# Reading a minibinder interface on an AbiEii/AbiGii family nucleotidyl transferase

A lysine stands out in this site, a positive charge beside an aspartate at the edge of a leucine-rich surface. It belongs to the target, a nucleotidyl transferase AbiEii/AbiGii toxin family protein from the Terrabacteria group.

Target sequence: ECLVGVPAAVAVPCMTIPWQIAQKLHAVTAVLEEPKVNDRAHDLVDLQLLEGLLLDADLMPTRSACIAIFEARAQHPWPPRVATLPHWPLIYAGALEGLDHLELARTVDAAAQAVQRFVARIDRATKR

Starting minibinder, 66 residues: SRESRLKEFSLEELREAFREFARRKSRKTGRSVEEERERYSDTYAILLLLYARQHGLPPEAVAPFL

Here is the predicted structure of the unmutated complex.
Amino acid sequence: ECLVGVPAAVAVPCMTIPWQIAQKLHAVTAVLEEPKVNDRAHDLVDLQLLEGLLLDADLMPTRSACIAIFEARAQHPWPPRVATLPHWPLIYAGALEGLDHLELARTVDAAAQAVQRFVARIDRATKR
Amino acid sequence: SRESRLKEFSLEELREAFREFARRKSRKTGRSVEEERERYSDTYAILLLLYARQHGLPPEAVAPFL
């Protein structure tokens, strides 16, 4: 749900948490065509924080958003493999600056593993 | 220390800490301060929501600090 009362010019979109998670999962796992290089390692920080905001929330809306976005983009499949790239440790360390007091993975590899587990939780959300 | 962690930023201090973070990133990367603020704007917005939850505030209370 959007933040009500935020001026439109200031609001970085009235995006729901499920939508933000889906977009960041797609972006951080994208394999780009050369010469483009995926530099989205900071999304691993955001994804860990967003999981914390969900607490015990129903993940079905998040699963639906993920499937929709991955299908619409049609670049790589849901669920993605969360891999890291060689230049990411410095990007991730920089994104962590000032966040030492939060429960965040300390290395980019641990963050990728945490986000991979989050992907699995989202994918299991459906009950038939 | 543990006490400094318990006396976390006020909302004004959190906003200034983010602005200082963006200035520091700008110096390290060569991107403008505005570019760095934009790059990390989602992280900052999420931190504001976490702050609100931790302090028992509604999300509307942090909106002025975006």
């Amino acid at each position: 749900e959007c933040l009500v009362g935020v001026p439109a010019a200031v609001a970085v979109p009235c995006m729901t948490i499920p939508w933000q998670i889906a977009q960041k999962l797609h972006a951080v796992t994208a394999v780009l065509e050369e010469p483009k290089v995926n530099d989205r390692a900071h999304d691993l920080v955001d994804l860990q924080l967003l999981e914390g905001l969900l607490l015990d929330a129903d993940l079905m809306p998040t699963r639906s958003a993920c499937i929709a976005i991955f299908e619409a983009r049609a670049q790589h499949p849901w669920p993605p493999r969360v891999a890291t790239l060689p230049h990411w440790p410095l990007i991730y360390a920089g994104a962590l600056e000032g966040l030492d007091h939060l429960e965040l993975a300390r290395t980019v590899d641990a963050a990728a593993q945490a986000v991979q587990r989050f992907v699995a939780r989202i994918d299991r959300a459906t009950k038939r | 220390s543990r006490e400094s962690r318990l006396k976390e930023f006020s909302l004004e201090e959190l906003r200034e800490a983010f602005r200082e973070f963006a200035r520091r990133k700008s110096r390290k990367t060569g991107r403008s301060v505005e570019e760095e603020r934009e790059r990390y704007s989602d992280t900052y917005a999420i931190l504001l929501l976490l702050y609100a939850r931790q302090h028992g505030l509604p999300p509307e209370a942090v909106a002025p600090f975006l």

All structures and outcomes here are computed, and none comes from an experiment.

The lysine is target K24, which forms a salt bridge with D42 in the binder's second helix. Along that helix, binder T43 hydrogen-bonds to target D46, while binder I46, L47, L49 and L50 cover a patch including target L49, L50 and L53. In the binder's first helix, R24 and K28 pair with target E97. Each variant is built on the running best and compared with it, beginning with the starting design.

## 1. E8I and I46V

Together, E8I and I46V are predicted to be strongly damaging, and both are dropped. Binder I46 rests against target D46, L49 and L50. Valine, one carbon smaller, keeps the leucines but loses D46, and the binder shifts. Loop position 8 has no stable contact either way, so the smaller helix side chain is the likelier cause.

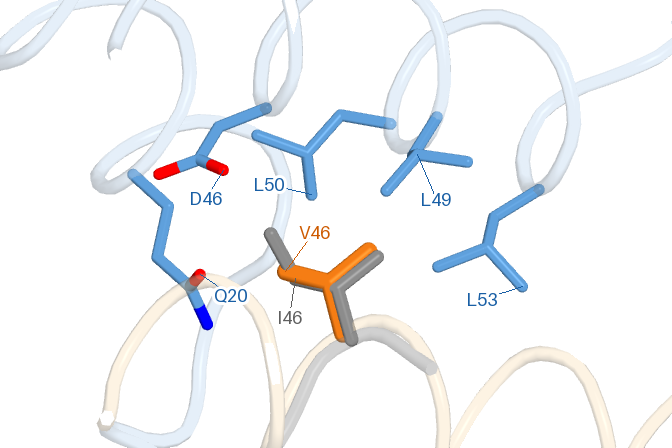
I46V beside target D46, L49 and L50, with the old side chain in gray, the new one in orange and target residues in blue. The close-ups each come from a single predicted structure, whose polar contacts are dashed; the text follows the consensus of the predictions, so the two can differ.

## 2. D42Q and T43Y

The predicted effect of D42Q with T43Y is sharply negative. The variant cannot be placed reliably on the target and is discarded. Glutamine lacks the charge that pairs with target K24, and tyrosine is far bulkier than the threonine that bonds to target D46. Either could be responsible.

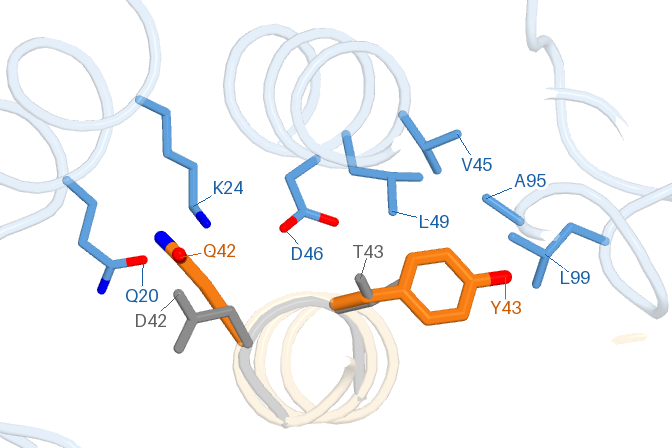
D42Q and T43Y laid onto the earlier design's pose, near target K24, D46 and L49.

## 3. D42I and I46V

Combining D42I with I46V is predicted to diminish binding greatly, so the starting design stays. In a shifted pose, binder I42 touches target V12, K24 and D46, and binder V46 meets target L49, L50 and L53. The salt bridge is gone, however, and a hydrocarbon beside charged groups is probably a poor substitute.

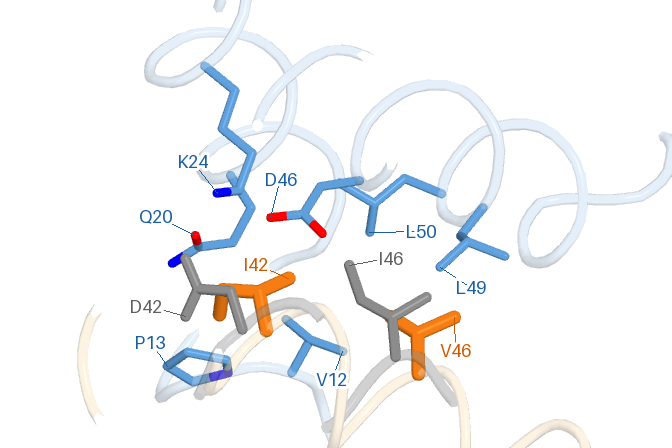
D42I and I46V with target V12, K24, D46, L49 and L50.

## 4. L47F, E60I and L66Q

The variant carrying L47F, E60I and L66Q is predicted to be highly damaging and is set aside. Binder L47 lies against target L49 and L99, whereas phenylalanine meets target H101 and L102 instead. Binder positions 60 and 66 make no lasting contact before or after, which suggests that the ring fits badly in the leucine's space.

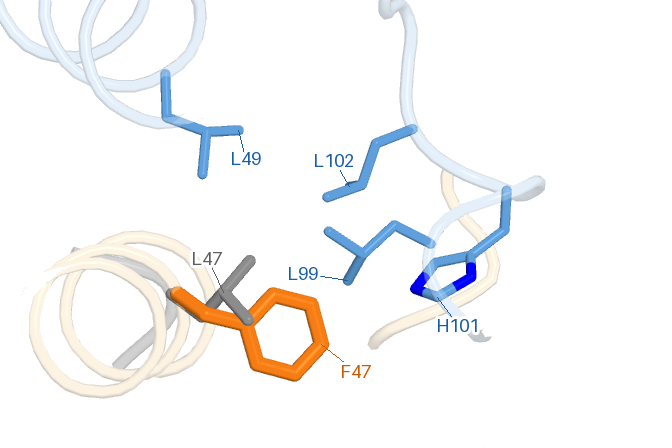
L47F among target L49, L99, H101 and L102.

## 5. D42L and E60A

D42L plus E60A has a strongly negative predicted effect, and neither is kept. No dependable bound arrangement emerges. Binder E60, in the third helix, has no regular partner to lose, so suspicion falls on position 42. Leucine resembles aspartate in shape but cannot form the salt bridge to target K24.

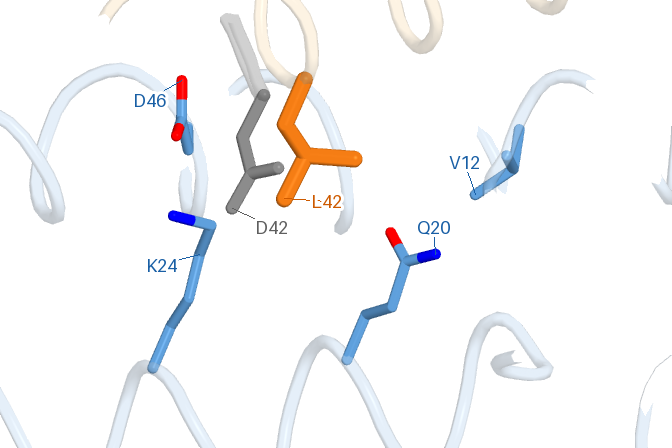
D42L near target V12, Q20, K24 and D46.

## 6. I46T, L50W and R53D

Making I46T, L50W and R53D together is predicted to diminish binding severely. The binder's placement becomes uncertain, and the variant is rejected. All three original side chains lie against target leucines. Threonine adds polarity there, tryptophan adds bulk, and aspartate replaces an arginine that bonds to the backbone of target G52. Their effects cannot be separated.

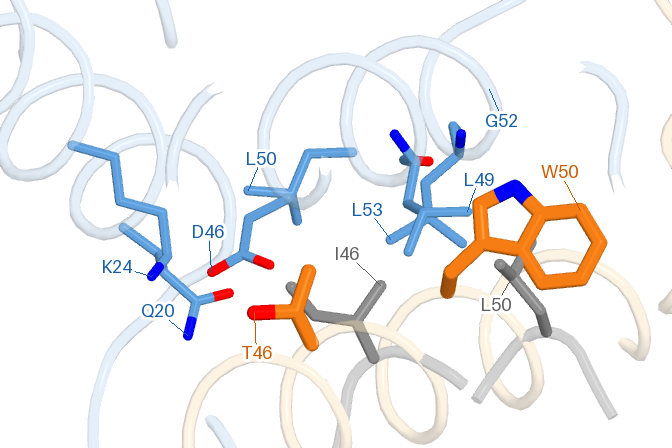
I46T and L50W with target D46, L49, L50, G52 and L53.

## 7. R53A and L66G

R53A with L66G is predicted to be very damaging, leaving the running best unchanged. Alanine gives up the arginine's hydrogen bond to target G52 and its contact with target L53 and L55, and the pose moves. The binder's last residue has no steady partner in either form, so the loss of reach at position 53 is the more plausible explanation.

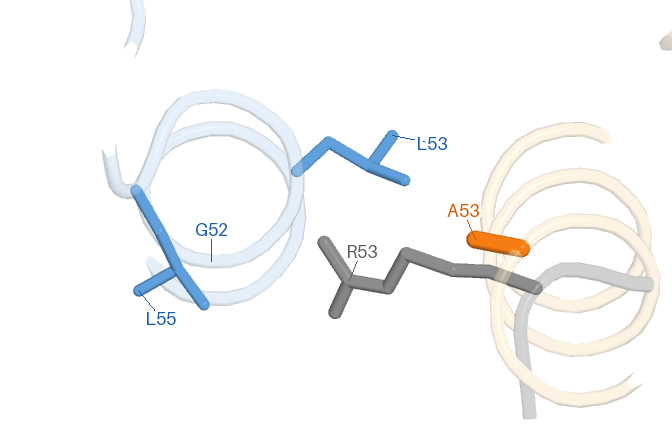
R53A opposite target G52, L53 and L55.

## 8. D42K, E60P and L66I

For D42K, E60P and L66I, the predicted effect is heavily negative, and none is retained. There is no trustworthy pose to inspect. Lysine at binder position 42 would face target K24, presumably turning attraction into repulsion. The other two positions start without stable contacts, although proline could also alter the binder's third helix.

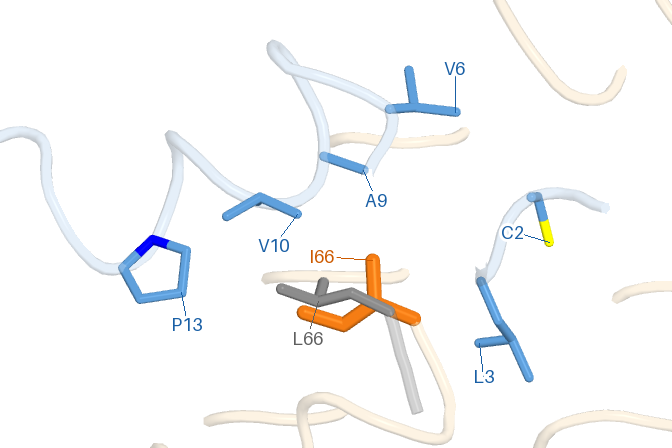
L66I with target C2, L3, V6, A9, V10 and P13.

## 9. R39S and I46E

R39S and I46E are jointly predicted to diminish binding by a wide margin and are dropped. The model finds no convincing placement. Serine cannot reproduce the salt bridge from binder R39 to target D39. Glutamate at position 46 would put a negative charge against target leucines and beside target D46, probably an unfavorable setting on both counts.

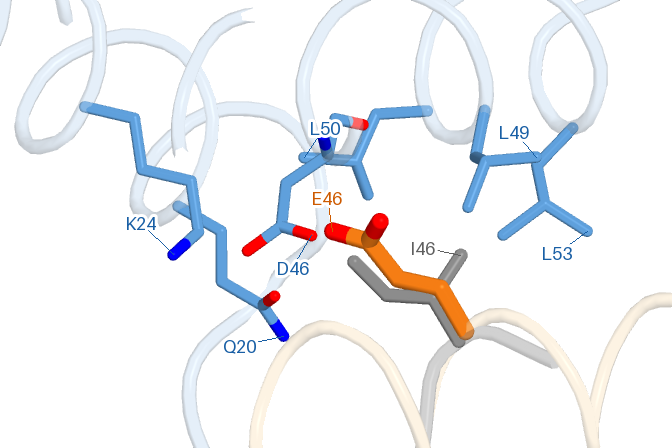
I46E laid onto the earlier design's pose, beside target D46, L49 and L50.

## 10. F21I and T43V

Pairing F21I with T43V is predicted to be strongly damaging, so neither goes forward. Valine matches threonine in size but lacks the hydroxyl that bonds to target D46, and it only grazes the site. As the pose shifts, binder I21 meets target G98 and binder K25 pairs with target E97, while binder D42 loses its close packing against target K24. The first helix's gains apparently fail to offset the second's losses.

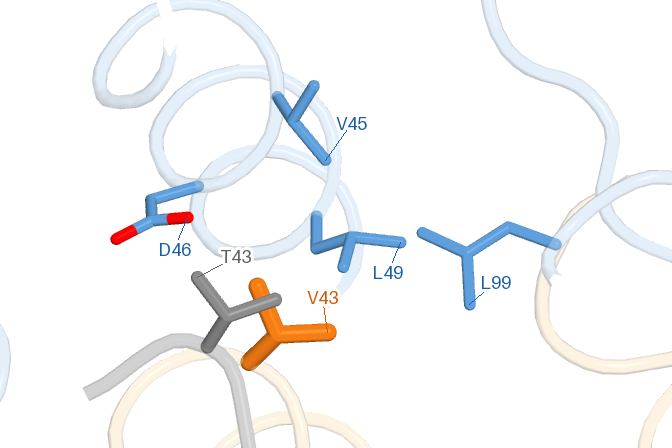
T43V amid target V45, D46, L49 and L99.

## 11. R24E, Q54R and A63D

The predicted effect of R24E, Q54R and A63D is negative, and the variant is not kept. Reversing the charge at binder position 24 removes a salt bridge to target E97, which may account for the decline. Binder positions 54 and 63 hold no consistent contact in either form.

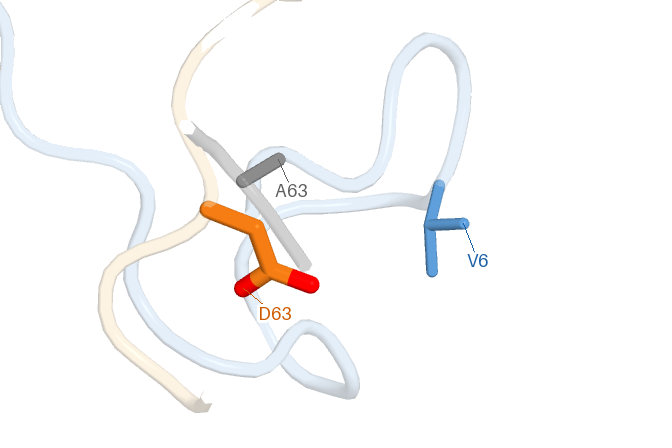
A63D with target V6.

## 12. S4F and K7E

S4F with K7E is predicted to boost binding, and this variant becomes the running best. Neither original residue in the binder's N-terminal loop engages the target steadily. In the new pose, F4 lies against target G98 and L99 and makes backbone hydrogen bonds with target G98 and H101. Binder K25 also bonds to the backbone of target G94. E7 has no stable partner, so the phenylalanine is the likelier contributor, though it is not tested alone.

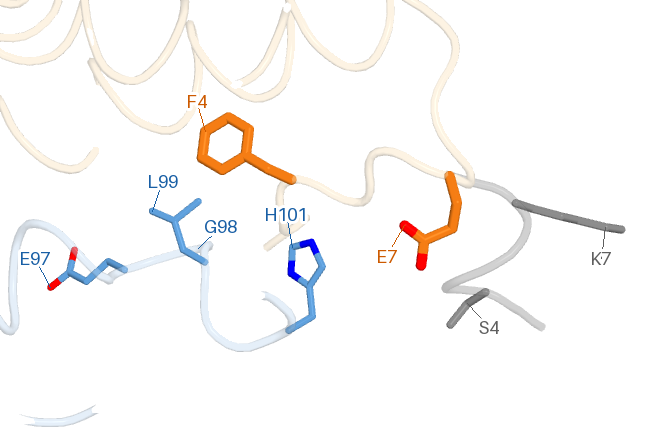
S4F and K7E near target E97, G98, L99 and H101, with the old binder laid onto the new pose.

## 13. E8W and R53K

Adding E8W and R53K is predicted to be advantageous, and both are carried forward. Binder W8 rests against target H101, where glutamate had no lasting contact. K53 keeps the arginine's hydrogen bond to the backbone of target L53 but gives up target G52 and L55. The pose shifts, taking binder F4 from target G98 toward Q48 and L49. The benefit could come from tryptophan's broad ring, the lysine or this rearrangement.

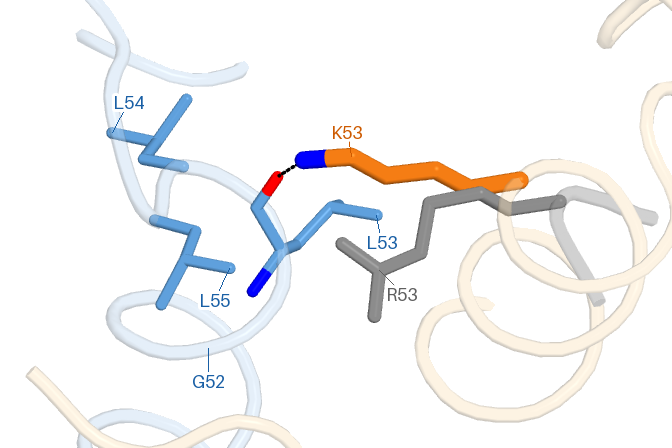
R53K alongside target G52, L53, L54 and L55.

## 14. L47K and L50H

L47K together with L50H is predicted to diminish binding sharply, so both leucines stay. Binder K47 trades target L49 for L99, while H50 remains on the patch and bonds to the backbone of target L49. The binder moves, and its F4 loses target Q48 and L49. A new hydrogen bond seems insufficient to pay for placing polar groups on this greasy surface.

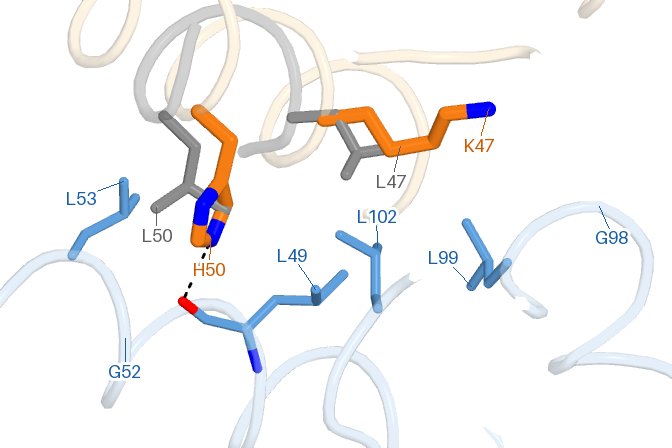
L47K and L50H with target L49, G52, L53 and L99.

## 15. S1M, F9K and K28A

S1M, F9K and K28A have a positive predicted effect and join the running best. Serine only brushes the target, whereas the longer methionine settles against target E51 and L55. Binder W8 also gains target L99. Position 9 has no steady contact either way, and A28 forfeits a salt bridge to target E97. That bridge is evidently dispensable in this combination, but no single replacement can claim the gain.

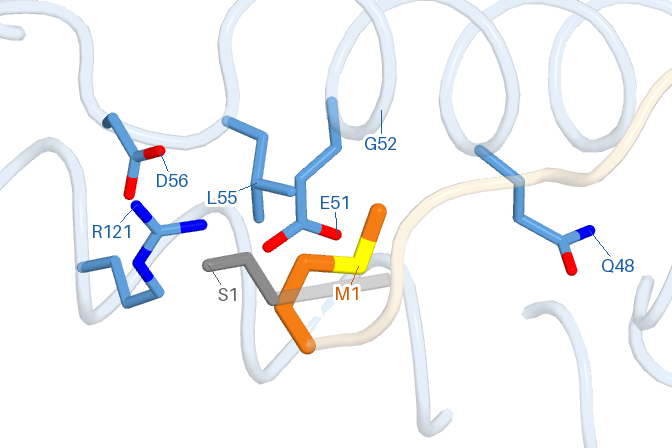
S1M near target E51, G52, L55 and R121.

## 16. R5N and L47E

R5N combined with L47E is predicted to be severely damaging and is discarded. Binder position 5 only skims the target in both forms. E47 exchanges nonpolar contact with target L49 for a hydrogen bond to target H101. Binder W8 also bonds to that histidine but loses target L99, and binder F4 loses target E103. Polar bonds again appear to be a poor trade for the leucine's fit.

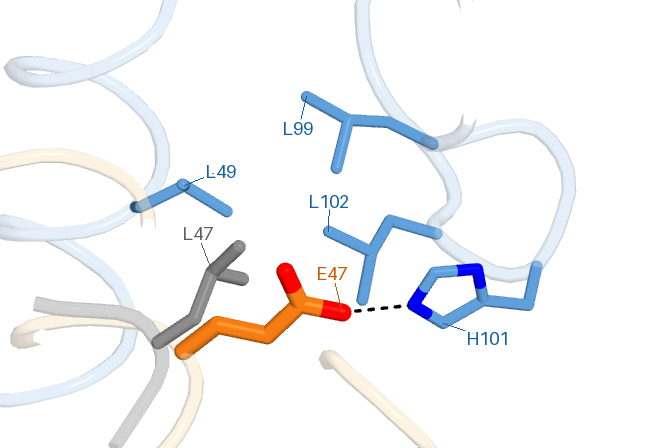
L47E beside target L49, L99, H101 and L102.

## 17. F21Y and I46M

With F21Y and I46M, the predicted effect is strongly negative, and the running best stands. Binder M46 keeps isoleucine's partners and adds target K24 and L53. Y21 stays against target E97 and adds a hydrogen bond to the backbone of target A95. Elsewhere, binder W8 loses target L99 and binder Y40 loses target A95. These mixed changes do not readily explain so large a decline.

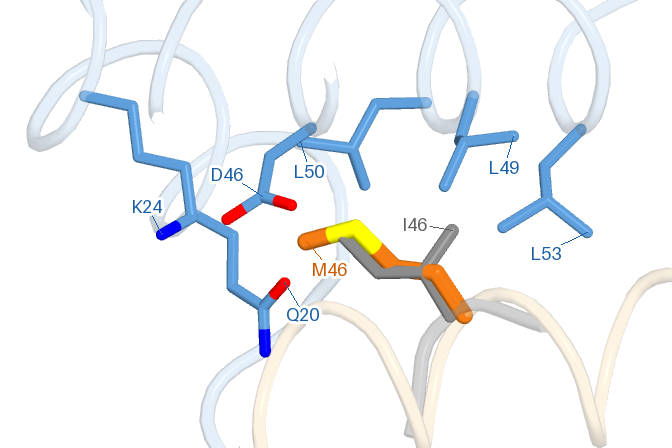
I46M among target K24, D46, L49, L50 and L53.

## 18. F4K and E7Y

F4K plus E7Y is predicted to diminish binding, and neither is adopted. Binder F4 nestles among target Q48, L49, G52, L102, E103 and L104, whereas lysine holds on to none of them. Binder M1 also loses target L55. Position 7 touches target H101 in either form, which points to the missing phenylalanine as the main cost.

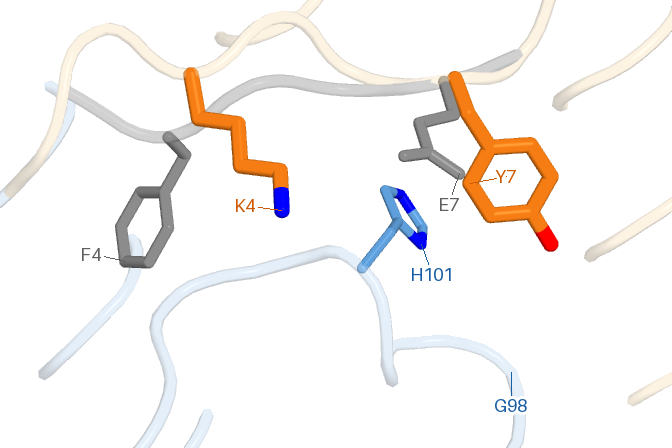
F4K and E7Y near target G98 and H101, with the old binder laid onto the new pose.

## The resulting design

The overall best is variant 15, which carries S1M, S4F, K7E, E8W, F9K, K28A and R53K. Together they are predicted to boost binding greatly over the starting design.

Final sequence: MREFRLEWKSLEELREAFREFARRKSRATGRSVEEERERYSDTYAILLLLYAKQHGLPPEAVAPFL

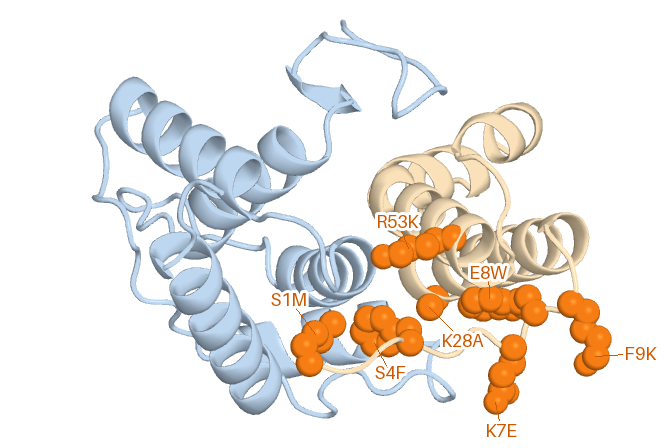
The whole final complex, with the target in pale blue, the binder in pale orange and side chains that differ from the start as orange spheres.

## What this target wants from a binder

The predictions favor a helix that meets the target's charged residues with polar groups and its leucines with aliphatic ones. On the binder, that means aspartate at 42 for target K24 and a small hydroxyl-bearing threonine at 43 for target D46. Isoleucine at 46 and leucines at 47, 49 and 50 then cover target L49, L50 and L53. At binder position 53, a long hydrogen-bond donor, lysine or arginine, reaches the target's backbone.

They also favor large hydrophobic side chains in the binder's N-terminal loop: M1 against target E51 and L55, F4 between the target helix around L49 and the loop around L102, and W8 against target L99 and H101.

Because the replacements come in groups, lessons about single positions remain inferences. With that caveat, the predictions argue against removing the binder's negative charge at 42 or its hydroxyl at 43, reshaping I46 even conservatively, putting charged or aromatic residues at 47 and 50, using a short side chain at 53, or exchanging the ring at 4 for a charge.